# Nanobody changes at the surface of a DUF2750 protein

The target is a DUF2750 domain-containing protein from Sphingobacteriaceae, and the binder is a 113-residue nanobody (VHH).

Target sequence: MLFKKLFSKREYARIDYTTLHNYRNKEKYFVRLKPWDWLSEKEIYVASVLNDKPTMITMHFWSQEIYLNANGEITVTELFSIAEKQYLDCRMDVPKDLDLVLIDSLERLENELKIIEFMDEKTELPFELQTPMSKQIKD

Starting nanobody: EVQLVESGGGVVQPGGSLRLSCVASRIDFGSSLFAWYRQTPGNQRDWLATITRKGQTKYADSVKGRFTVSRDNAKNTVYLQMNSLRPEDTALYYCRDPLYGYWGQGTLVTVSS

Co-folded model of the target and the binder:
Amino acid sequence: MLFKKLFSKREYARIDYTTLHNYRNKEKYFVRLKPWDWLSEKEIYVASVLNDKPTMITMHFWSQEIYLNANGEITVTELFSIAEKQYLDCRMDVPKDLDLVLIDSLERLENELKIIEFMDEKTELPFELQTPMSKQIKD
Amino acid sequence: EVQLVESGGGVVQPGGSLRLSCVASRIDFGSSLFAWYRQTPGNQRDWLATITRKGQTKYADSVKGRFTVSRDNAKNTVYLQMNSLRPEDTALYYCRDPLYGYWGQGTLVTVSS
């Protein structure tokens, strides 16, 4: 990655990623399970069903960013590289607890909300899950 | 809006113990993570500990083994148990929601004879 060439490997190694290192899904890909759309310029919602009722799920910044990257093309480890780049591009320090925050968010999306799934291999999403719902309708 | 209120600060002797509380209001507490930071004059806020929704924890090396973060979801409260306190632990202690970036107003801990 071109951005990483401007920062030494030593800067990234200062963060203790023990939680990521020990995470069972660290080398797994992850995919969206439900349709989604933009609610605003910066917020998405996920169209799901909870307790047999249609439900619009909105979520925290990192949960939303995970969902947007849940395209079956990147691993959890690669998600961390994306997150680090986002902080550095904004000239912000990478949080020391990033691994706890991202892994907790991943687990909530999978286990509690049931809107993502982990996969052993790269997985192509169907069109209905790749594209925001409002962009799927052709006038 | 989310509001975080720290309490439990005070004056304590070296080697002593103190328990800080952070009461969160609004949003579903059980769906949030919480972190503790501290700040000394003229310095940036230092991360100390984080606790996840499920109670998983992480600590900065400077406090590992002396500080324990915990949560009580029934009381919407996060705790920081501080043991074996040292004069260098003197600081303003903050609670934070790392997902939304909200900060509390802080509680002062002074470790001195």

The target's site runs along a helix bearing the nonpolar Leu100 and Val101 among the charged Asp99, Asp104, Arg108 and Glu112. Loop residues, including Asp16, His60, Lys96 and Asp97, border it. Each chain is numbered sequentially, without an antibody numbering scheme.

All structures here are predicted, and every shift in binding is computed from them rather than measured. Each trial alters the template, meaning the best design so far, and is compared with it.

## Trial 1: L33I+T52S+L99D

The first variant modeled is L33I+T52S+L99D, and it appears to enhance binding. In CDR1, Ile33 keeps the leucine's contact with target Val101 but leaves Asp104. In CDR2, Ser52 sheds a methyl group and still rests against target Leu100 and Asp104. In CDR3, Asp99 stays on target His60 and also reaches Trp62.

Elsewhere, binder Lys58 meets target Asp97, while binder Arg53 loses its salt bridge to target Asp104. No single change can be credited, and all three enter the template.

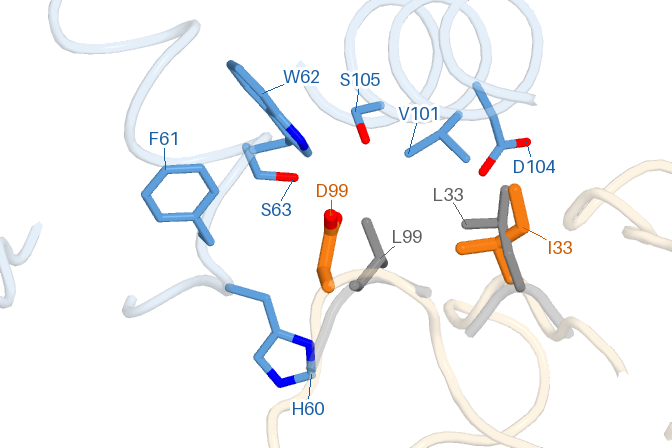
L99D and L33I, with old side chains in gray and new ones in orange, near target His60, Trp62, Val101 and Asp104 in blue. These views use one predicted model apiece and draw its polar contacts as dashes; the text follows the consensus of the predictions, so the two can differ.

## Trial 2: I33R

If I33R is introduced, binding is predicted to weaken sharply. Arg33 retains the contact with target Val101 and adds a salt bridge to Asp104 and a hydrogen bond to Ser105. Binder Arg53 trades its backbone hydrogen bond with target Asp104 for a salt bridge, and binder Asp99 leaves target Trp62.

These contacts do not explain so large a loss. Confining a long, charged side chain beside a valine may cost more than the new bonds return. Ile33 stays.

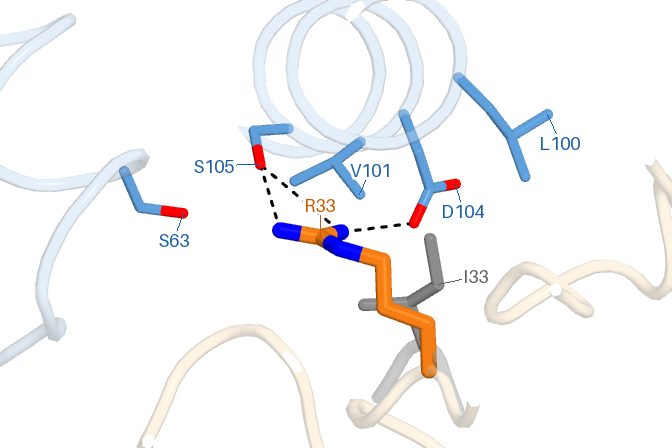
I33R beside target Val101, Asp104 and Ser105.

## Trial 3: S52D+K58R+Y100A

When tested, S52D+K58R+Y100A comes out far behind the template in predicted binding. In the template, Ser52 lies against target Leu100 and Asp104, and CDR3's Tyr100 against target His60. Lys58, in CDR2, hydrogen bonds to the backbone of target Asp16 and Lys96 and pairs with target Asp99.

The variant cannot be placed reliably and is dropped. Asp52 could repel target Asp104, arginine's broad tip could misfit the lysine's niche, and alanine removes an aromatic surface, but these effects cannot be separated.

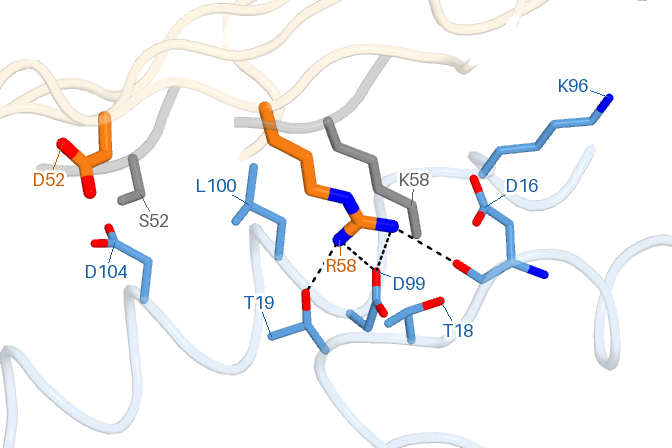
K58R and S52D with target Asp16, Lys96, Asp99, Leu100 and Asp104.

## Trial 4: I33W

Assuming the binder acquires I33W, the complex is expected to be much less stable. Ile33 sits against target Val101, whereas the tryptophan variant has no dependable bound structure. Together with I33R, this suggests that the space beside the helix suits a compact aliphatic group and little more. The template keeps Ile33.

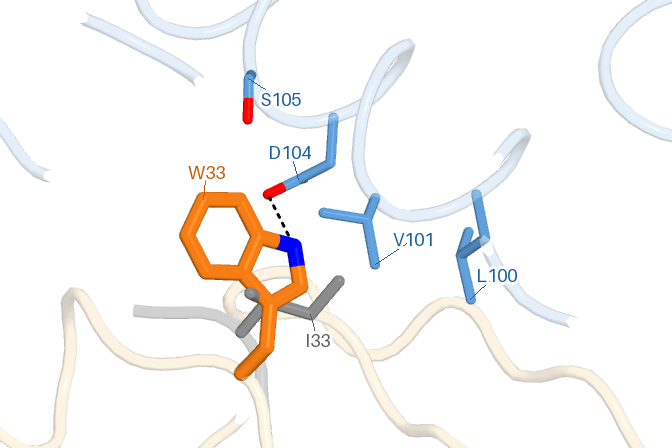
I33W near target Leu100, Val101, Asp104 and Ser105.

## Trial 5: D99N

Modeled next is D99N, which appears to leave binding essentially unaffected. Binder Asp99 lies against target His60 and Trp62, while its neutral counterpart Asn99 hydrogen bonds to the Trp62 backbone. Binder Arg53 also regains its salt bridge with target Asp104. A negative charge at binder position 99 thus seems dispensable in this template, though Asp99 is retained.

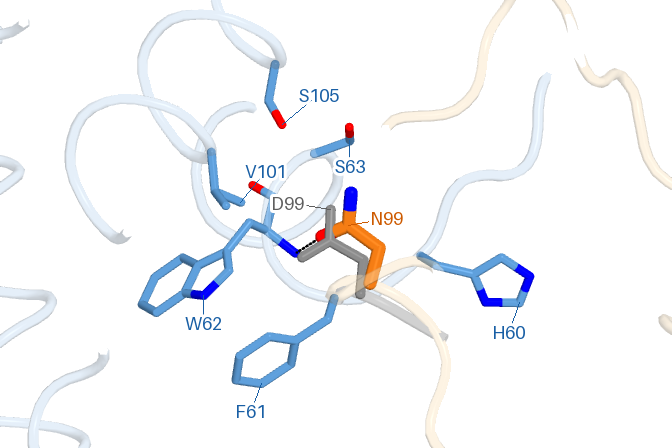
D99N alongside target His60, Phe61 and Trp62.

## Trial 6: K58W

If K58W is introduced, predicted binding falls steeply. Lysine's slender chain delivers an ammonium group to the backbone of target Asp16 and Lys96 and to the carboxylate of target Asp99. A rigid, uncharged indole probably cannot serve these partners, and no trustworthy binding arrangement emerges. Lys58 remains.

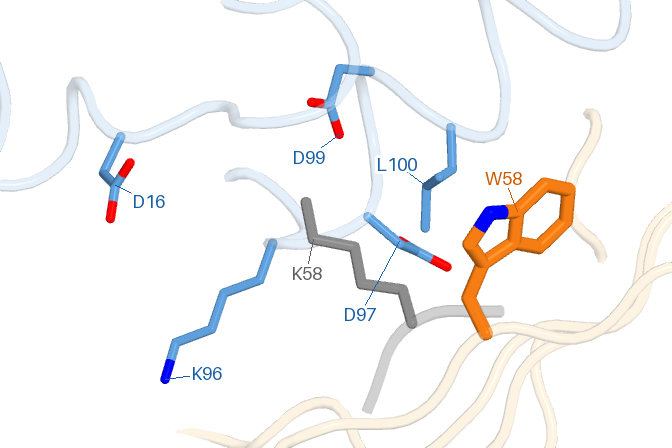
K58W among target Asp16, Lys96, Asp97 and Asp99.

## Trial 7: R53T+P98R

Tested together, R53T+P98R should come out ahead of the template, according to the prediction. In CDR2, Thr53 gives up the arginine's salt bridge with target Glu112. It preserves the backbone hydrogen bond to target Asp104 and the contact with Arg108, and adds a side-chain hydrogen bond to Asp104. In CDR3, Arg98 touches target Val101 as proline does, but also forms a salt bridge with Asp97.

Binder Asp99 now pairs with target Arg108, while framework Trp47 loses a hydrogen bond to target Asp97 and binder Lys58 loses some packing. Moving a positive charge from beside target Arg108 to beside Asp97 plausibly improves the charge match, although neither change is tested alone. Both join the template.

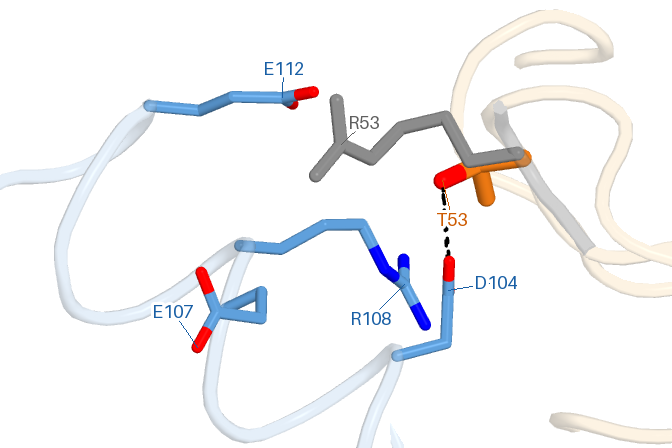
R53T with target Asp104, Arg108 and Glu112.

## Trial 8: K54Q

Assuming the binder takes on K54Q, the modeled complex is about as stable as before. Lys54, in CDR2, only grazes target Asp104 and Glu112 here, and Gln54 only grazes Asp104. Such loose contact may be why removing the charge matters little. The template keeps Lys54.

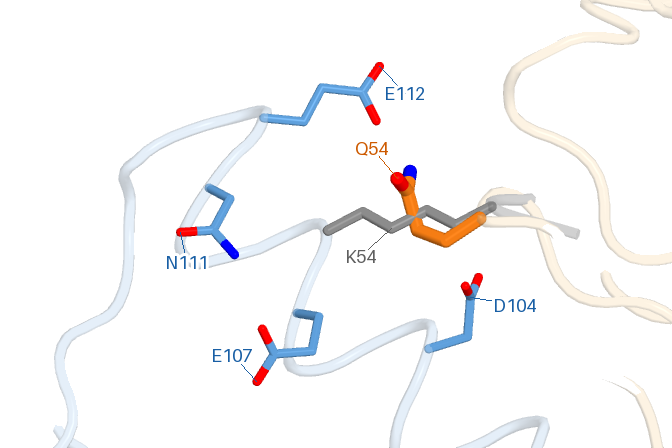
K54Q near target Asp104 and Glu112.

## Trial 9: T57N

The change modeled here is T57N, and binding appears much the same. Threonine and asparagine both just brush target Leu100 from this CDR2 position, so exchanging these small polar residues probably alters little at the interface. Thr57 stays.

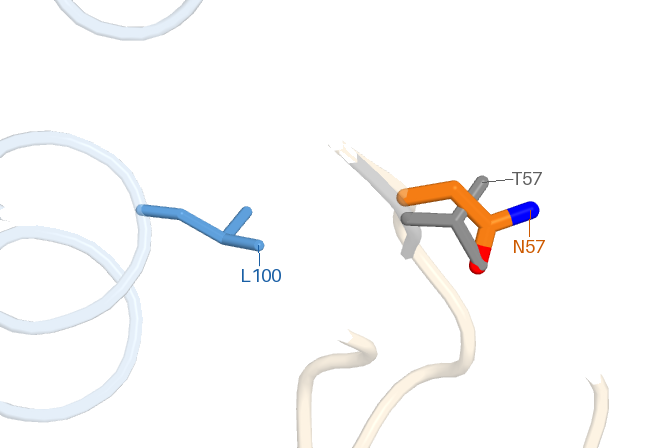
T57N next to target Leu100.

## Trial 10: S32T

If S32T is introduced, binding is predicted to improve. Ser32, in CDR1, has no consistent target contact, whereas Thr32 lightly touches target Arg108, and neighboring Ile33 now settles against that arginine too. The benefit may be indirect, with the branched threonine steadying the loop so that its neighbor packs better. Thr32 is carried forward.

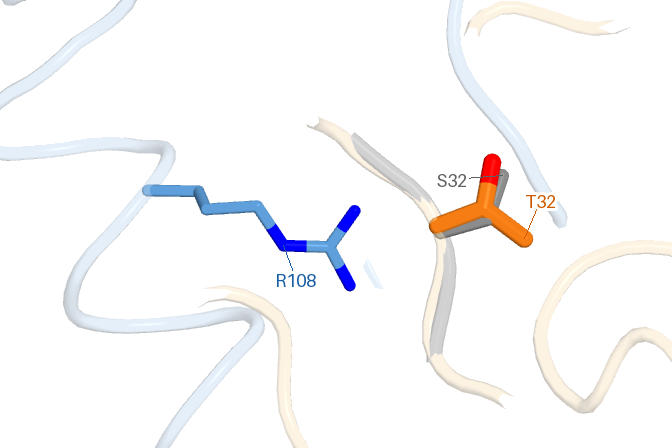
S32T beside target Arg108.

## Trial 11: D99Q+Y100N

If D99Q+Y100N is tested, it is expected to fall behind the template. Gln99 still touches target His60 but lacks the aspartate's salt bridge to Arg108. Asn100 replaces the tyrosine's packing against target His60 with a hydrogen bond. Target Arg108 also loses its contact with binder Ile33 and its hydrogen bond to the backbone of binder Ser31.

A looser hold on that arginine could explain the decline, as could the missing aromatic ring. The neutral D99N result fits either reading, since that template lacks this salt bridge. Neither change is kept.

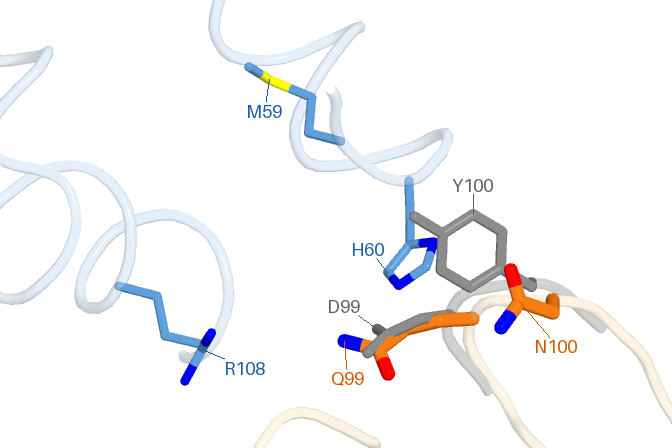
D99Q and Y100N with target Met59, His60 and Arg108.

## Trial 12: S52M+D99R

Assuming the binder acquires S52M+D99R, the complex is predicted to be far less stable. Methionine adds length where Ser52 already meets target Leu100 and Asp104. Arginine reverses the charge of binder Asp99, which lies against target His60 and pairs with Arg108. Crowding and repulsion are both plausible, but the variant's position on the target is too uncertain to tell. The template is unchanged.

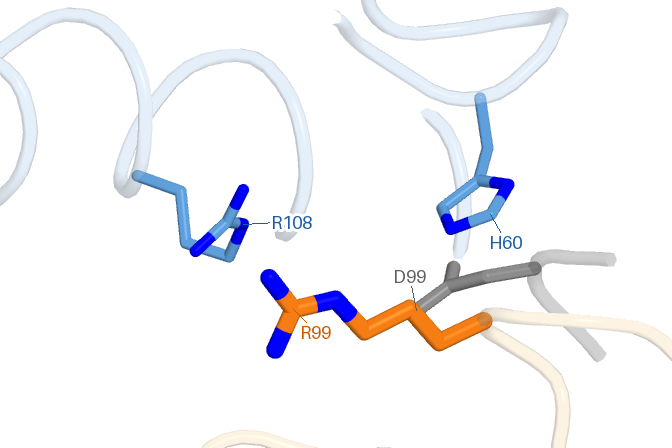
D99R near target His60 and Arg108.

## Trial 13: S52Y

Here S52Y is modeled alone, and it appears to impair binding severely. Serine fits against target Leu100 and Asp104, while tyrosine yields no convincing complex. Binder position 52 probably lies too close to the helix to accept a large ring. Ser52 stays.

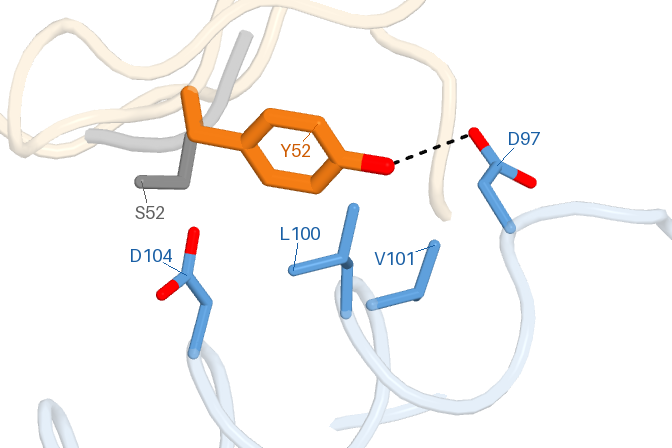
S52Y with target Asp97, Leu100, Val101 and Asp104.

## Trial 14: S31T+S52P

If S31T+S52P is introduced, computed binding weakens greatly. In CDR1, Thr31 touches target Arg108 but lacks the backbone hydrogen bond that Ser31 makes to it. Pro52 keeps the serine's contacts with target Leu100 and Asp104. However, target Arg108 loses its packing with binder Ile33 and Thr53 and its salt bridge with binder Asp99.

Either added branching in CDR1 or proline's constraint on the CDR2 backbone might disturb the fit around that arginine. Both changes are discarded.

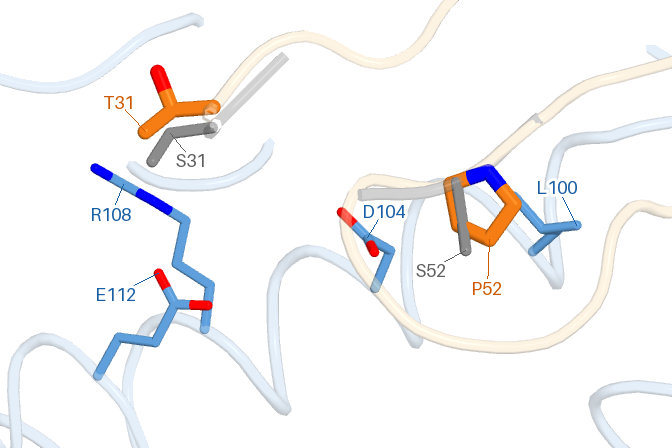
S52P and S31T near target Leu100, Asp104 and Arg108.

## Trial 15: T50D

When T50D is tested, it is predicted to trail the template by a wide margin. Thr50, in CDR2, hydrogen bonds to target Asp97 and nestles against both that residue and Leu100. Aspartate would set one carboxylate against another and remove threonine's methyl group, a likely reason that the variant has no well-defined placement. Thr50 is retained.

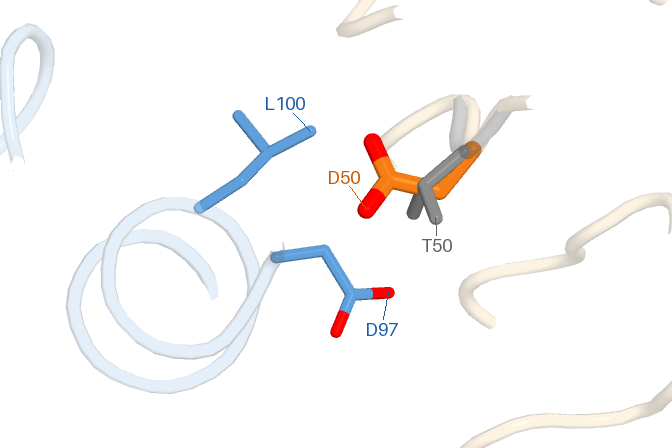
T50D laid onto the earlier design's pose, with target Asp97 and Leu100.

## The final design: S32T+L33I+T52S+R53T+P98R+L99D

The best design overall is the template produced by trial 10, which also carries the changes from trials 1 and 7. Its interface is modeled with confidence, and it is predicted to bind far better than the starting nanobody.

Final sequence: EVQLVESGGGVVQPGGSLRLSCVASRIDFGSTIFAWYRQTPGNQRDWLATISTKGQTKYADSVKGRFTVSRDNAKNTVYLQMNSLRPEDTALYYCRDRDYGYWGQGTLVTVSS

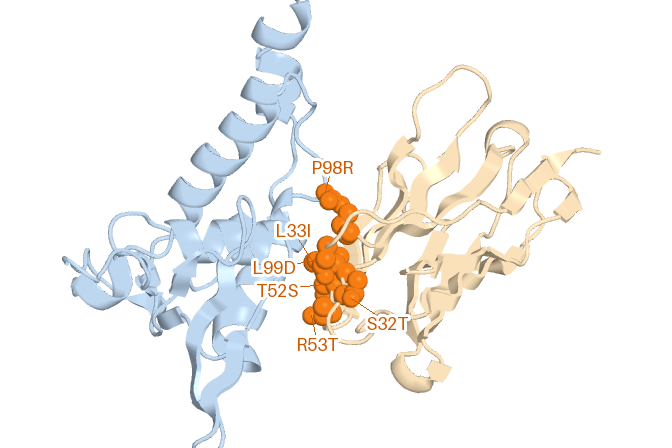
The final complex, with the target in pale blue, the binder in pale orange and side chains that differ from the start as orange spheres.

## What this target wants from a binder

The predictions favor compact side chains against the target helix: an aliphatic Ile33 on target Val101, a small Ser52 by Leu100 and Asp104, and hydroxyl groups from Thr50 and Thr53 for target Asp97 and Asp104, respectively.

Around this center, the favored design matches charges. Binder Lys58 pairs with target Asp99, binder Arg98 with target Asp97, and binder Asp99 with target Arg108. That arginine also meets binder Ser31, Ile33 and Thr53, apparently helped by Thr32. The binder's aromatic Trp47 covers target Lys96 and Asp97, and its Tyr100 covers target His60. Binder positions 54 and 57 tolerate the polar replacements tried.

The predictions argue against long or bulky residues at binder positions 33 and 52, an acid at 50, and a large aromatic in place of Lys58. They also disfavor combinations that loosen the contacts around target Arg108.